Nanobody variants against pyridoxine 5'-phosphate synthase

The target is pyridoxine 5'-phosphate synthase from Hyphomicrobiales.

Target sequence: MPAKLSVNLNAIAMLRNRRDLPWPSVTGLGRIALQAGASGLTVHPRPDQRHIRFSDLQPIRDLIDDEFAGAEFNMEGYPNEEFLQLVERHEPEQVTLVPDDPAQATSDHGWDFRENQALLGKVVGRLKKKGFRVSLFADGDPDAEALKIAKETGADRIELYTGPYGGW

Starting nanobody, numbered sequentially along the chain: EVQLVESGGGLVQAGGSLRLSCAASGFTVGEHRNYWYRQAPGKEREWVAAISRGGRTNYADSVKGRFTISRDNSKNTVYLQMNSLKPEDTAVYYCNVKDVRGADGNVMYWGQGTQVTVSS

The two are predicted to dock like this:
Amino acid sequence: MPAKLSVNLNAIAMLRNRRDLPWPSVTGLGRIALQAGASGLTVHPRPDQRHIRFSDLQPIRDLIDDEFAGAEFNMEGYPNEEFLQLVERHEPEQVTLVPDDPAQATSDHGWDFRENQALLGKVVGRLKKKGFRVSLFADGDPDAEALKIAKETGADRIELYTGPYGGW
Amino acid sequence: EVQLVESGGGLVQAGGSLRLSCAASGFTVGEHRNYWYRQAPGKEREWVAAISRGGRTNYADSVKGRFTISRDNSKNTVYLQMNSLKPEDTAVYYCNVKDVRGADGNVMYWGQGTQVTVSS
Repeated sequence: MPAKLSVNLNAIAMLRNRRDLPWPSVTGLGRIALQAGASGLTVHPRPDQRHIRFSDLQPIRDLIDDEFAGAEFNMEGYPNEEFLQLVERHEPEQVTLVPDDPAQATSDHGWDFRENQALLGKVVGRLKKKGFRVSLFADGDPDAEALKIAKETGADRIELYTGPYGGW
Repeated sequence: EVQLVESGGGLVQAGGSLRLSCAASGFTVGEHRNYWYRQAPGKEREWVAAISRGGRTNYADSVKGRFTISRDNSKNTVYLQMNSLKPEDTAVYYCNVKDVRGADGNVMYWGQGTQVTVSS
């Protein structure tokens, strides 16, 4: 199976927001990435909308549905009710659950699976029942017990934290 | 094995109506987003409509207000009701589903298509 690339749009959205301009268009740059051969797009809509705004989500969903049927939309976030409602409304193909408090500026570590097993089991169960593929954010060197606990949540994938790439 | 079989296409006069069906086997239609696409001769395939897991619908601008996607979970079937048909709606219509249940990524399943021809 060849490797698949998902392009994260958060940094582009941050530049849009910090420049106090309506451009660059998040969907415009998403289109360029998909035209160049990316397999999908990834966003992390935080509650303060510092990078991706909630209003960006449906246009990205529509871009993929209309122009790039085979591409994947991945949403990352802390599994509070607001995020889960965004997921259920905009229906990404994949949901990546991250452990960071929404008030923090970045996701810079993976889940403590032992401490969060009950929460993750409940959330993964909710999402899997609705047909989502679920990925859990893990530290770059998770031990066998951590992986066993993560598997027991019913999640489909583990995403490994590889450090602060891309200037969070 | 996942299969999608379209039916209900045919020849119809402009202004007329058709109802397309997409019968599915090997998965449950209500657990996925379901799509209709179409492809006219010499043109790229274009998206027509989608229905979400929760039943929310979305449409291409060119068909909005004339076409309706729906789903009957008891029959494992997705429909496209097409009203006020125009010659530019002439195309092969495909139903599609993305199966995201595996860890390997999305698998696209397409039906064989059904021809819709709208005479002027």

All structures and effects here are computed rather than measured, and real binding may differ.

1. The first variant changes E to I at binder position 31 (CDR1), R to I at 53 (CDR2) and N to T at 106 (CDR3). E31 grazes target K130 and G131. R53 packs on target E91 and F132, salt-bridges E91 and hydrogen-bonds to the K130 and G131 backbone, while N106 touches target E93 and R133. With these substitutions, the binder is predicted to bind better. I31 remains peripheral, I53 keeps the packing but loses the side-chain bonds, and binder G54 gains a backbone bond to E91. T106 bonds to target E72 through both backbone and hydroxyl. That pairing may help, but no substitution is isolated. This variant becomes the parent, the best design so far and the base for further changes.

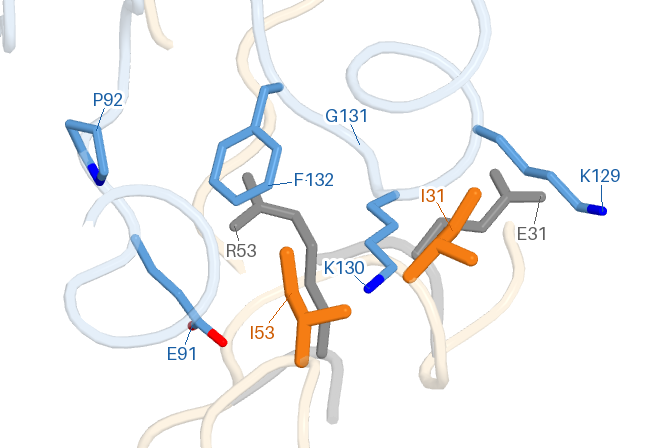
R53I and E31I near target E91 and K129 to F132, with old side chains gray, new ones orange and target residues blue. The close-ups each come from a single predicted structure, whose polar contacts are dashed; only those that persist from model to model count as bonds in the text.

2. The substitutions are S to I at position 52, N to R at 58 and K to A at 98. S52 and N58, in CDR2, hydrogen-bond to target E91 and D62 respectively. K98, in CDR3, salt-bridges target E93 and bonds to the backbone of A69 and A71. Relative to the parent, predicted binding deteriorates sharply, and the parent stays. No reliable binding pose emerges. Losing the lysine's network is a plausible cause, though the three effects cannot be separated.

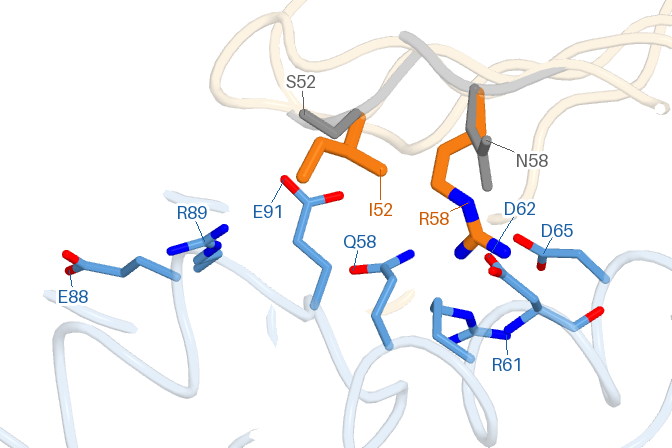
N58R and S52I, laid onto the parent's pose, near target D62, D65 and E91.

3. I returns to R at position 53, where the isoleucine packs against target E91 and F132. No effect on affinity is expected, and the parent keeps I53. Arginine restores the salt bridge to E91 and the bonds to the K130 and G131 backbone, but these may only repay the cost of desolvating and ordering a long, charged side chain. The first variant's gain therefore probably comes from position 31, position 106 or both.

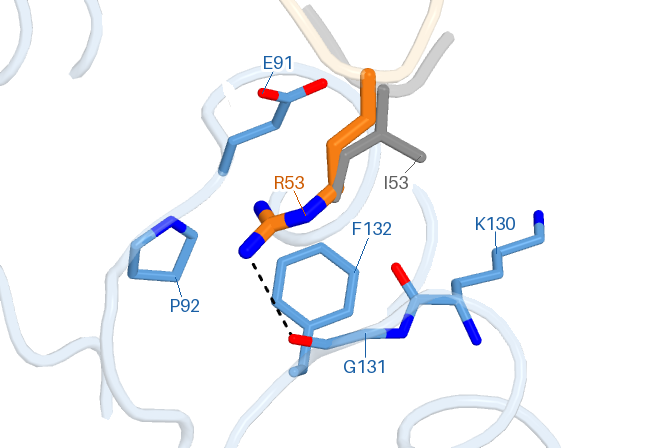
I53R beside target E91, K130, G131 and F132.

4. V becomes P at position 100 in CDR3, where the valine rests on target E93 and R133. The model expects this variant to bind better, and it becomes the parent. P100 still packs on E93 and adds a backbone hydrogen bond to R133, while binder R101 now lies against target F132 and R133. Proline restricts the backbone and may hold the loop in a shape that suits this target strand.

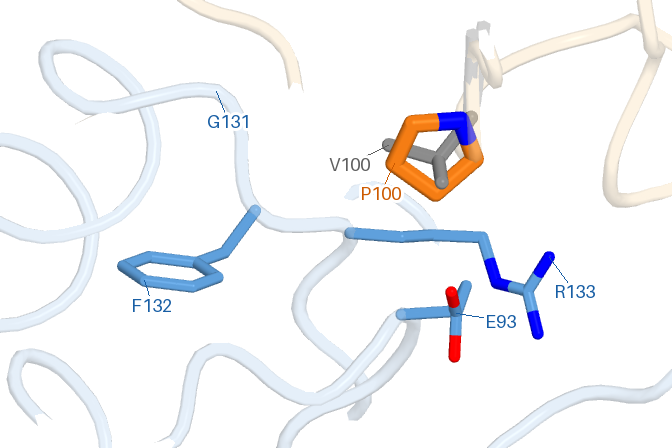
V100P beside target E93, F132 and R133.

5. This variant has I to Q at position 53, R to Q at 56 and T to F at 106. I53 packs on target E91 and F132, R56 (CDR2) lies on target R89 and bonds to its backbone, and T106 bonds to target E72. Computed binding weakens, so none is kept. Q53 shifts to target K130, Q56 bonds to target Q58, and F106 spreads over G70 to E72 and E93 without hydrogen bonds. Binder G54 also loses its bond to E91. Broader packing may not replace these polar contacts, but the blame is unassigned.

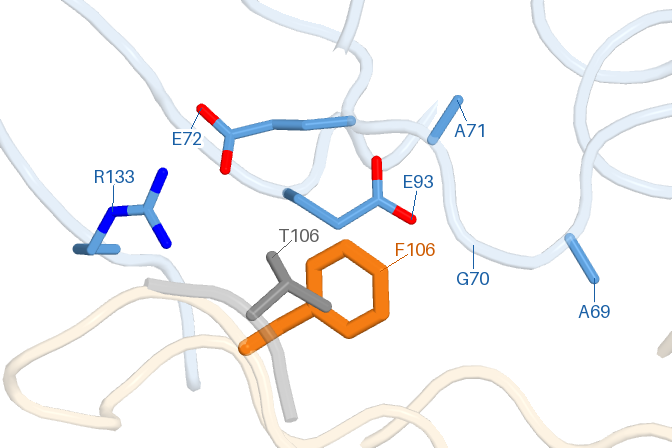
T106F near target G70, A71, E72 and E93.

6. S changes to H at position 52, whose hydroxyl bonds to target E91. The predicted effect on affinity is detrimental, and S52 stays. Histidine touches target D65 instead, and binder R56 loses its contacts with target R89. The ring is probably too bulky to take the serine's place beside the carboxylate.

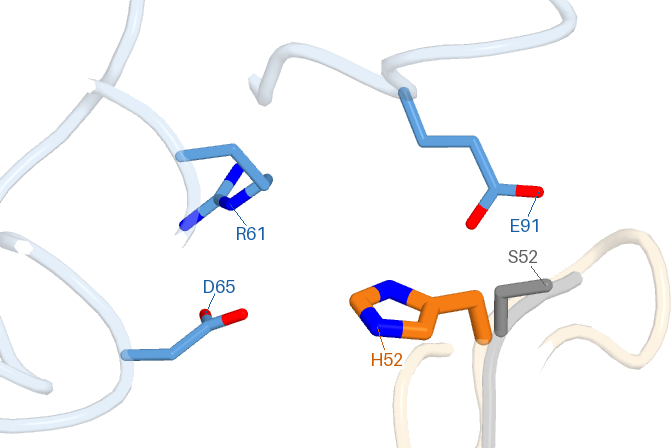
H replacing S at position 52, near target R61, D65 and E91.

7. The changes are R to N at position 33, S to G at 52 and P to R at 100. R33, in CDR1, salt-bridges target D65 and E91, S52 bonds to E91, and P100 contacts target E93 and R133. If all three are made, the binder is expected to bind far worse, so the parent stands. The model cannot place the variant with confidence. Removing two partners of E91 while loosening CDR3 could explain this, without singling out one substitution.

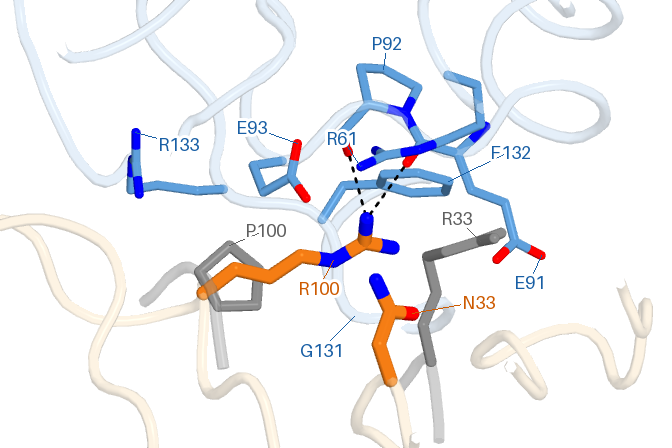
P100R and R33N near target R61, E91, E93 and R133.

8. K becomes R at position 98, where the lysine links target E93 to the backbone of A69 and A71. Modelled binding deteriorates, and K98 is retained. Arginine keeps the bond to A69 and packs there, but loses A71 and the E93 salt bridge. Positive charge alone seems insufficient: the compact ammonium group probably fits among three acceptors in a way the flat guanidinium cannot.

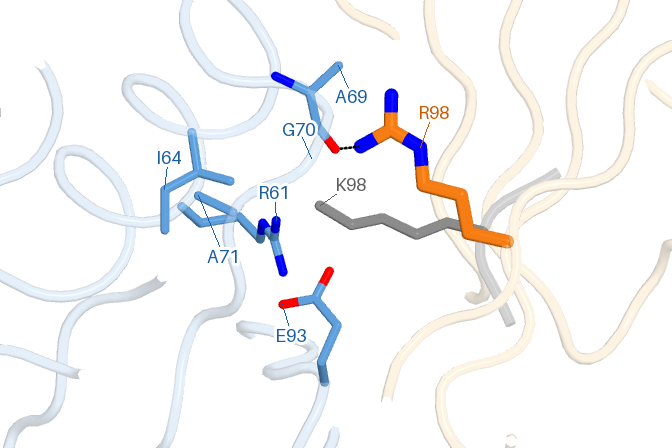
K98R among target A69, A71 and E93.

9. This variant combines I to R at position 53, P to R at 100 and T to G at 106. The old residues contact target E91 and F132, E93 and R133, and E72, respectively. The expected effect is strongly detrimental, and the parent is unchanged. No dependable pose is found. R53 was neutral in variant 3, so suspicion falls on the two CDR3 substitutions, which remove a hydroxyl and probably make the loop more flexible.

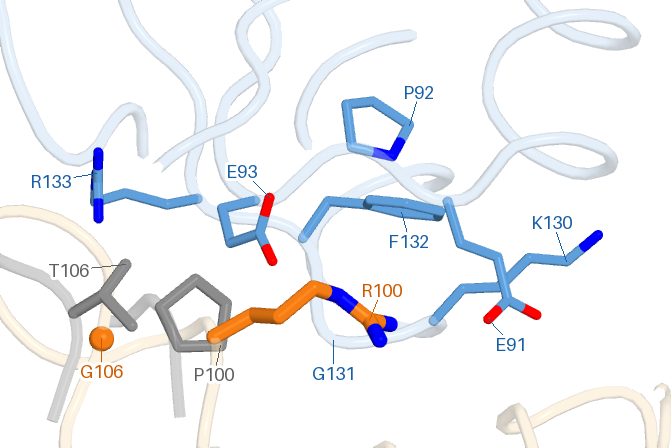
P100R and T106G, with target E91, E93, F132 and R133.

10. Y changes to N at position 35 in CDR1, where the tyrosine packs on target D65 and hydrogen-bonds to it. The binder is predicted to bind worse, so Y35 remains. Asparagine makes no lasting target contact, probably because it is too short. A new salt bridge from binder R101 to target D156 does not appear to compensate.

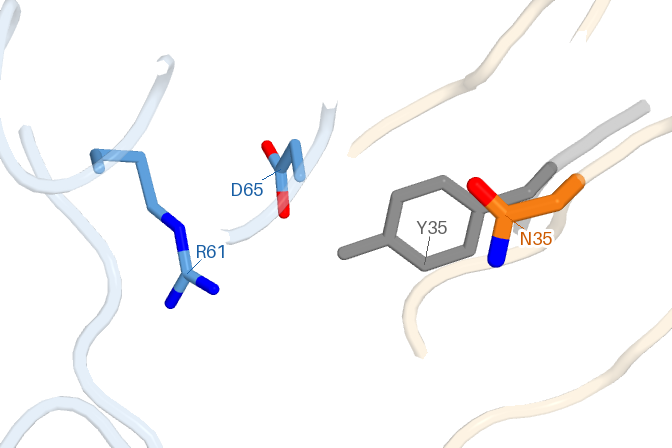
Y35N near target R61 and D65.

11. S becomes I at position 52, replacing the serine that bonds to target E91. Against the parent, predicted binding declines, and the substitution is dropped. Isoleucine touches E91 but has no side-chain donor to offer it. Together with the histidine result, this suggests a need for a small hydrogen-bond donor.

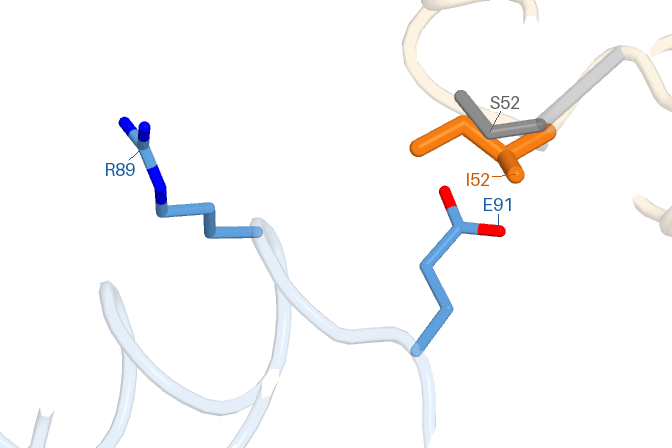
S52I beside target R89 and E91.

12. Y becomes R at position 35, where the tyrosine lies against and bonds to target D65. The computed effect on affinity is a large loss, and the parent stands. R35 packs on D65 and even forms a salt bridge, so its contacts do not explain the drop. It may crowd positive charge near binder R33 and target R61, or lack the support of a rigid ring.

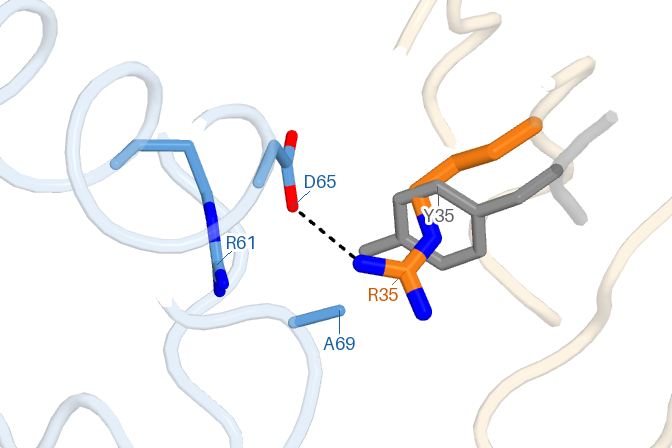
Y35R near target R61, D65 and A69.

13. R changes to N at position 33 alone. The arginine bridges target D65 and E91 and packs on target R61 despite their like charges. The variant is expected to bind much worse and is set aside. N33 only brushes R61 and E93, both salt bridges vanish, and binder I53 stops packing on E91. Arginine's length and charge seem necessary to join the two acidic sites.

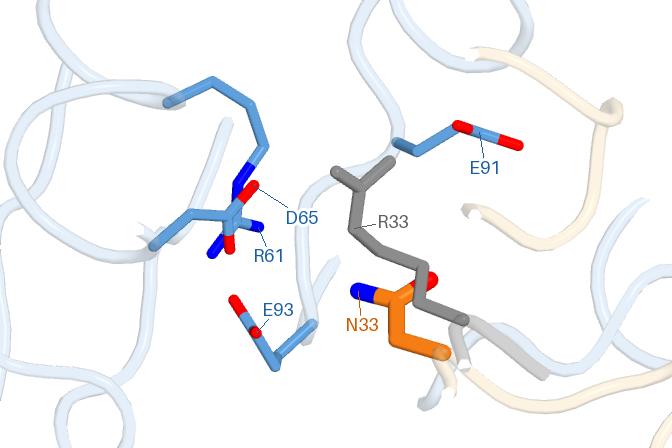
R33N among target R61, D65, E91 and E93.

14. N becomes R at position 58, where the asparagine now makes only glancing contact with target D62. Predicted binding improves, and this variant becomes the parent. R58 packs on D62 and salt-bridges both D62 and D66, while binder Y35 gains packing on target A69. These acids sit one turn apart on a helix, which likely suits a long, positive side chain. The loss in variant 2 thus probably came from its other substitutions.

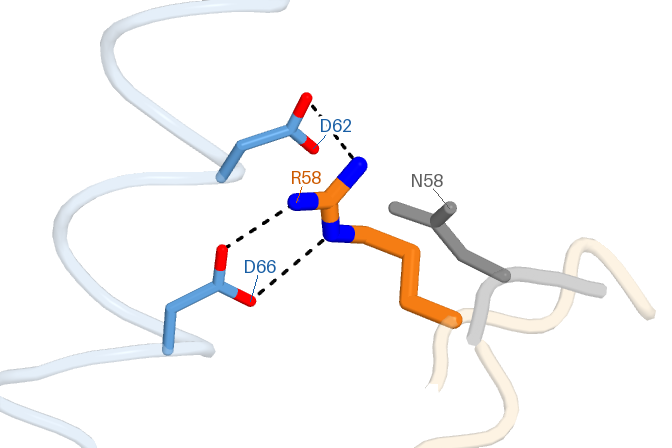
N58R beside target D62 and D66.

15. Y to N at position 35 is applied to the new parent, whose tyrosine bonds to target D65 and packs on D65 and A69. The modelled effect is severely detrimental, and Y35 is kept. Asparagine again makes no stable contact. The drop is larger than before, perhaps because the A69 packing is now lost too.

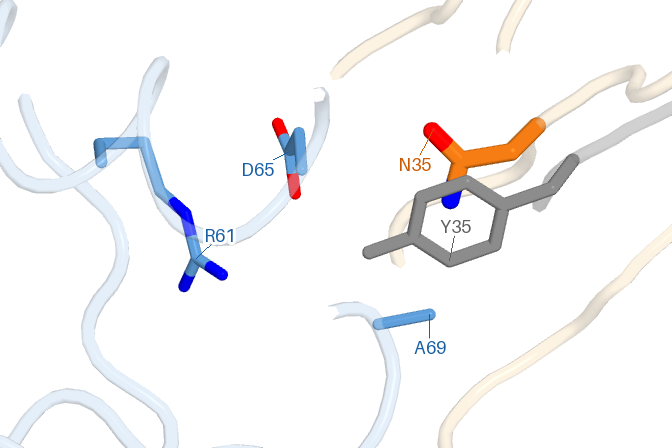
Y35N near target R61, D65 and A69.

16. R to N at position 33 is made in the same parent, where the arginine still bridges target D65 and E91. Binding is predicted to be far worse, so R33 stays. N33 scarcely reaches E91, and binder Y35 and I53 lose their packing on target A69 and E91, respectively. R33 appears to support its neighbors, a role the salt bridges at position 58 cannot replace.

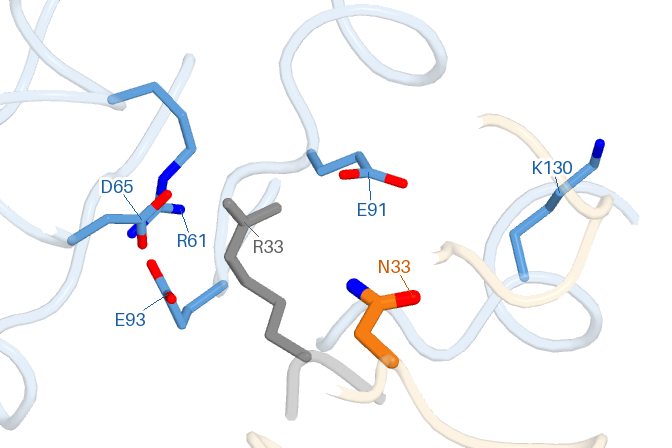
R33N near target R61, D65, E91 and K130.

The best design is variant 14, carrying E31I, R53I, N58R, V100P and N106T. It is predicted to bind far better than the start, with a confidently modelled interface.

Final sequence: EVQLVESGGGLVQAGGSLRLSCAASGFTVGIHRNYWYRQAPGKEREWVAAISIGGRTRYADSVKGRFTISRDNSKNTVYLQMNSLKPEDTAVYYCNVKDPRGADGTVMYWGQGTQVTVSS

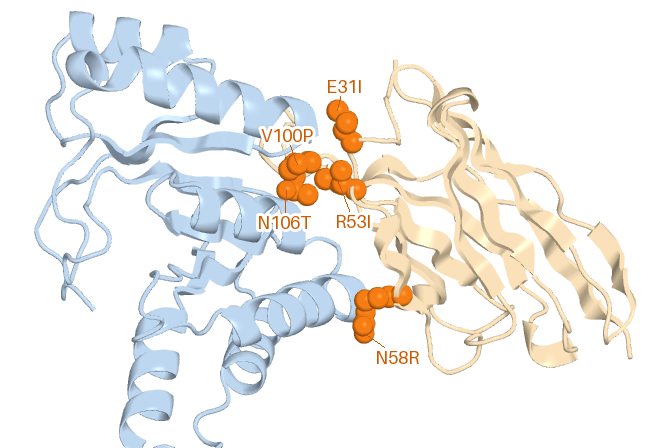
The final complex, with the target pale blue, the binder pale orange and side chains that differ from the start as orange spheres.

The predictions favor a binder that meets this target's acidic residues with precisely fitting donors. Binder R33 spans target D65 and E91, Y35 lays its ring and hydroxyl against D65, and K98 joins E93 to the A69 and A71 backbone. They also favor a small hydroxyl at position 52, arginine at 58 for target D62 and D66, and proline at 100 beside target R133. Threonine at 106 appears to suit target E72, though it is never tested alone, and position 53 accepts isoleucine or arginine. The changes to avoid, by these predictions, are shortening the side chains at 33 or 35, adding bulk at 52, and placing arginine at 35 or 98 merely because an acid is nearby.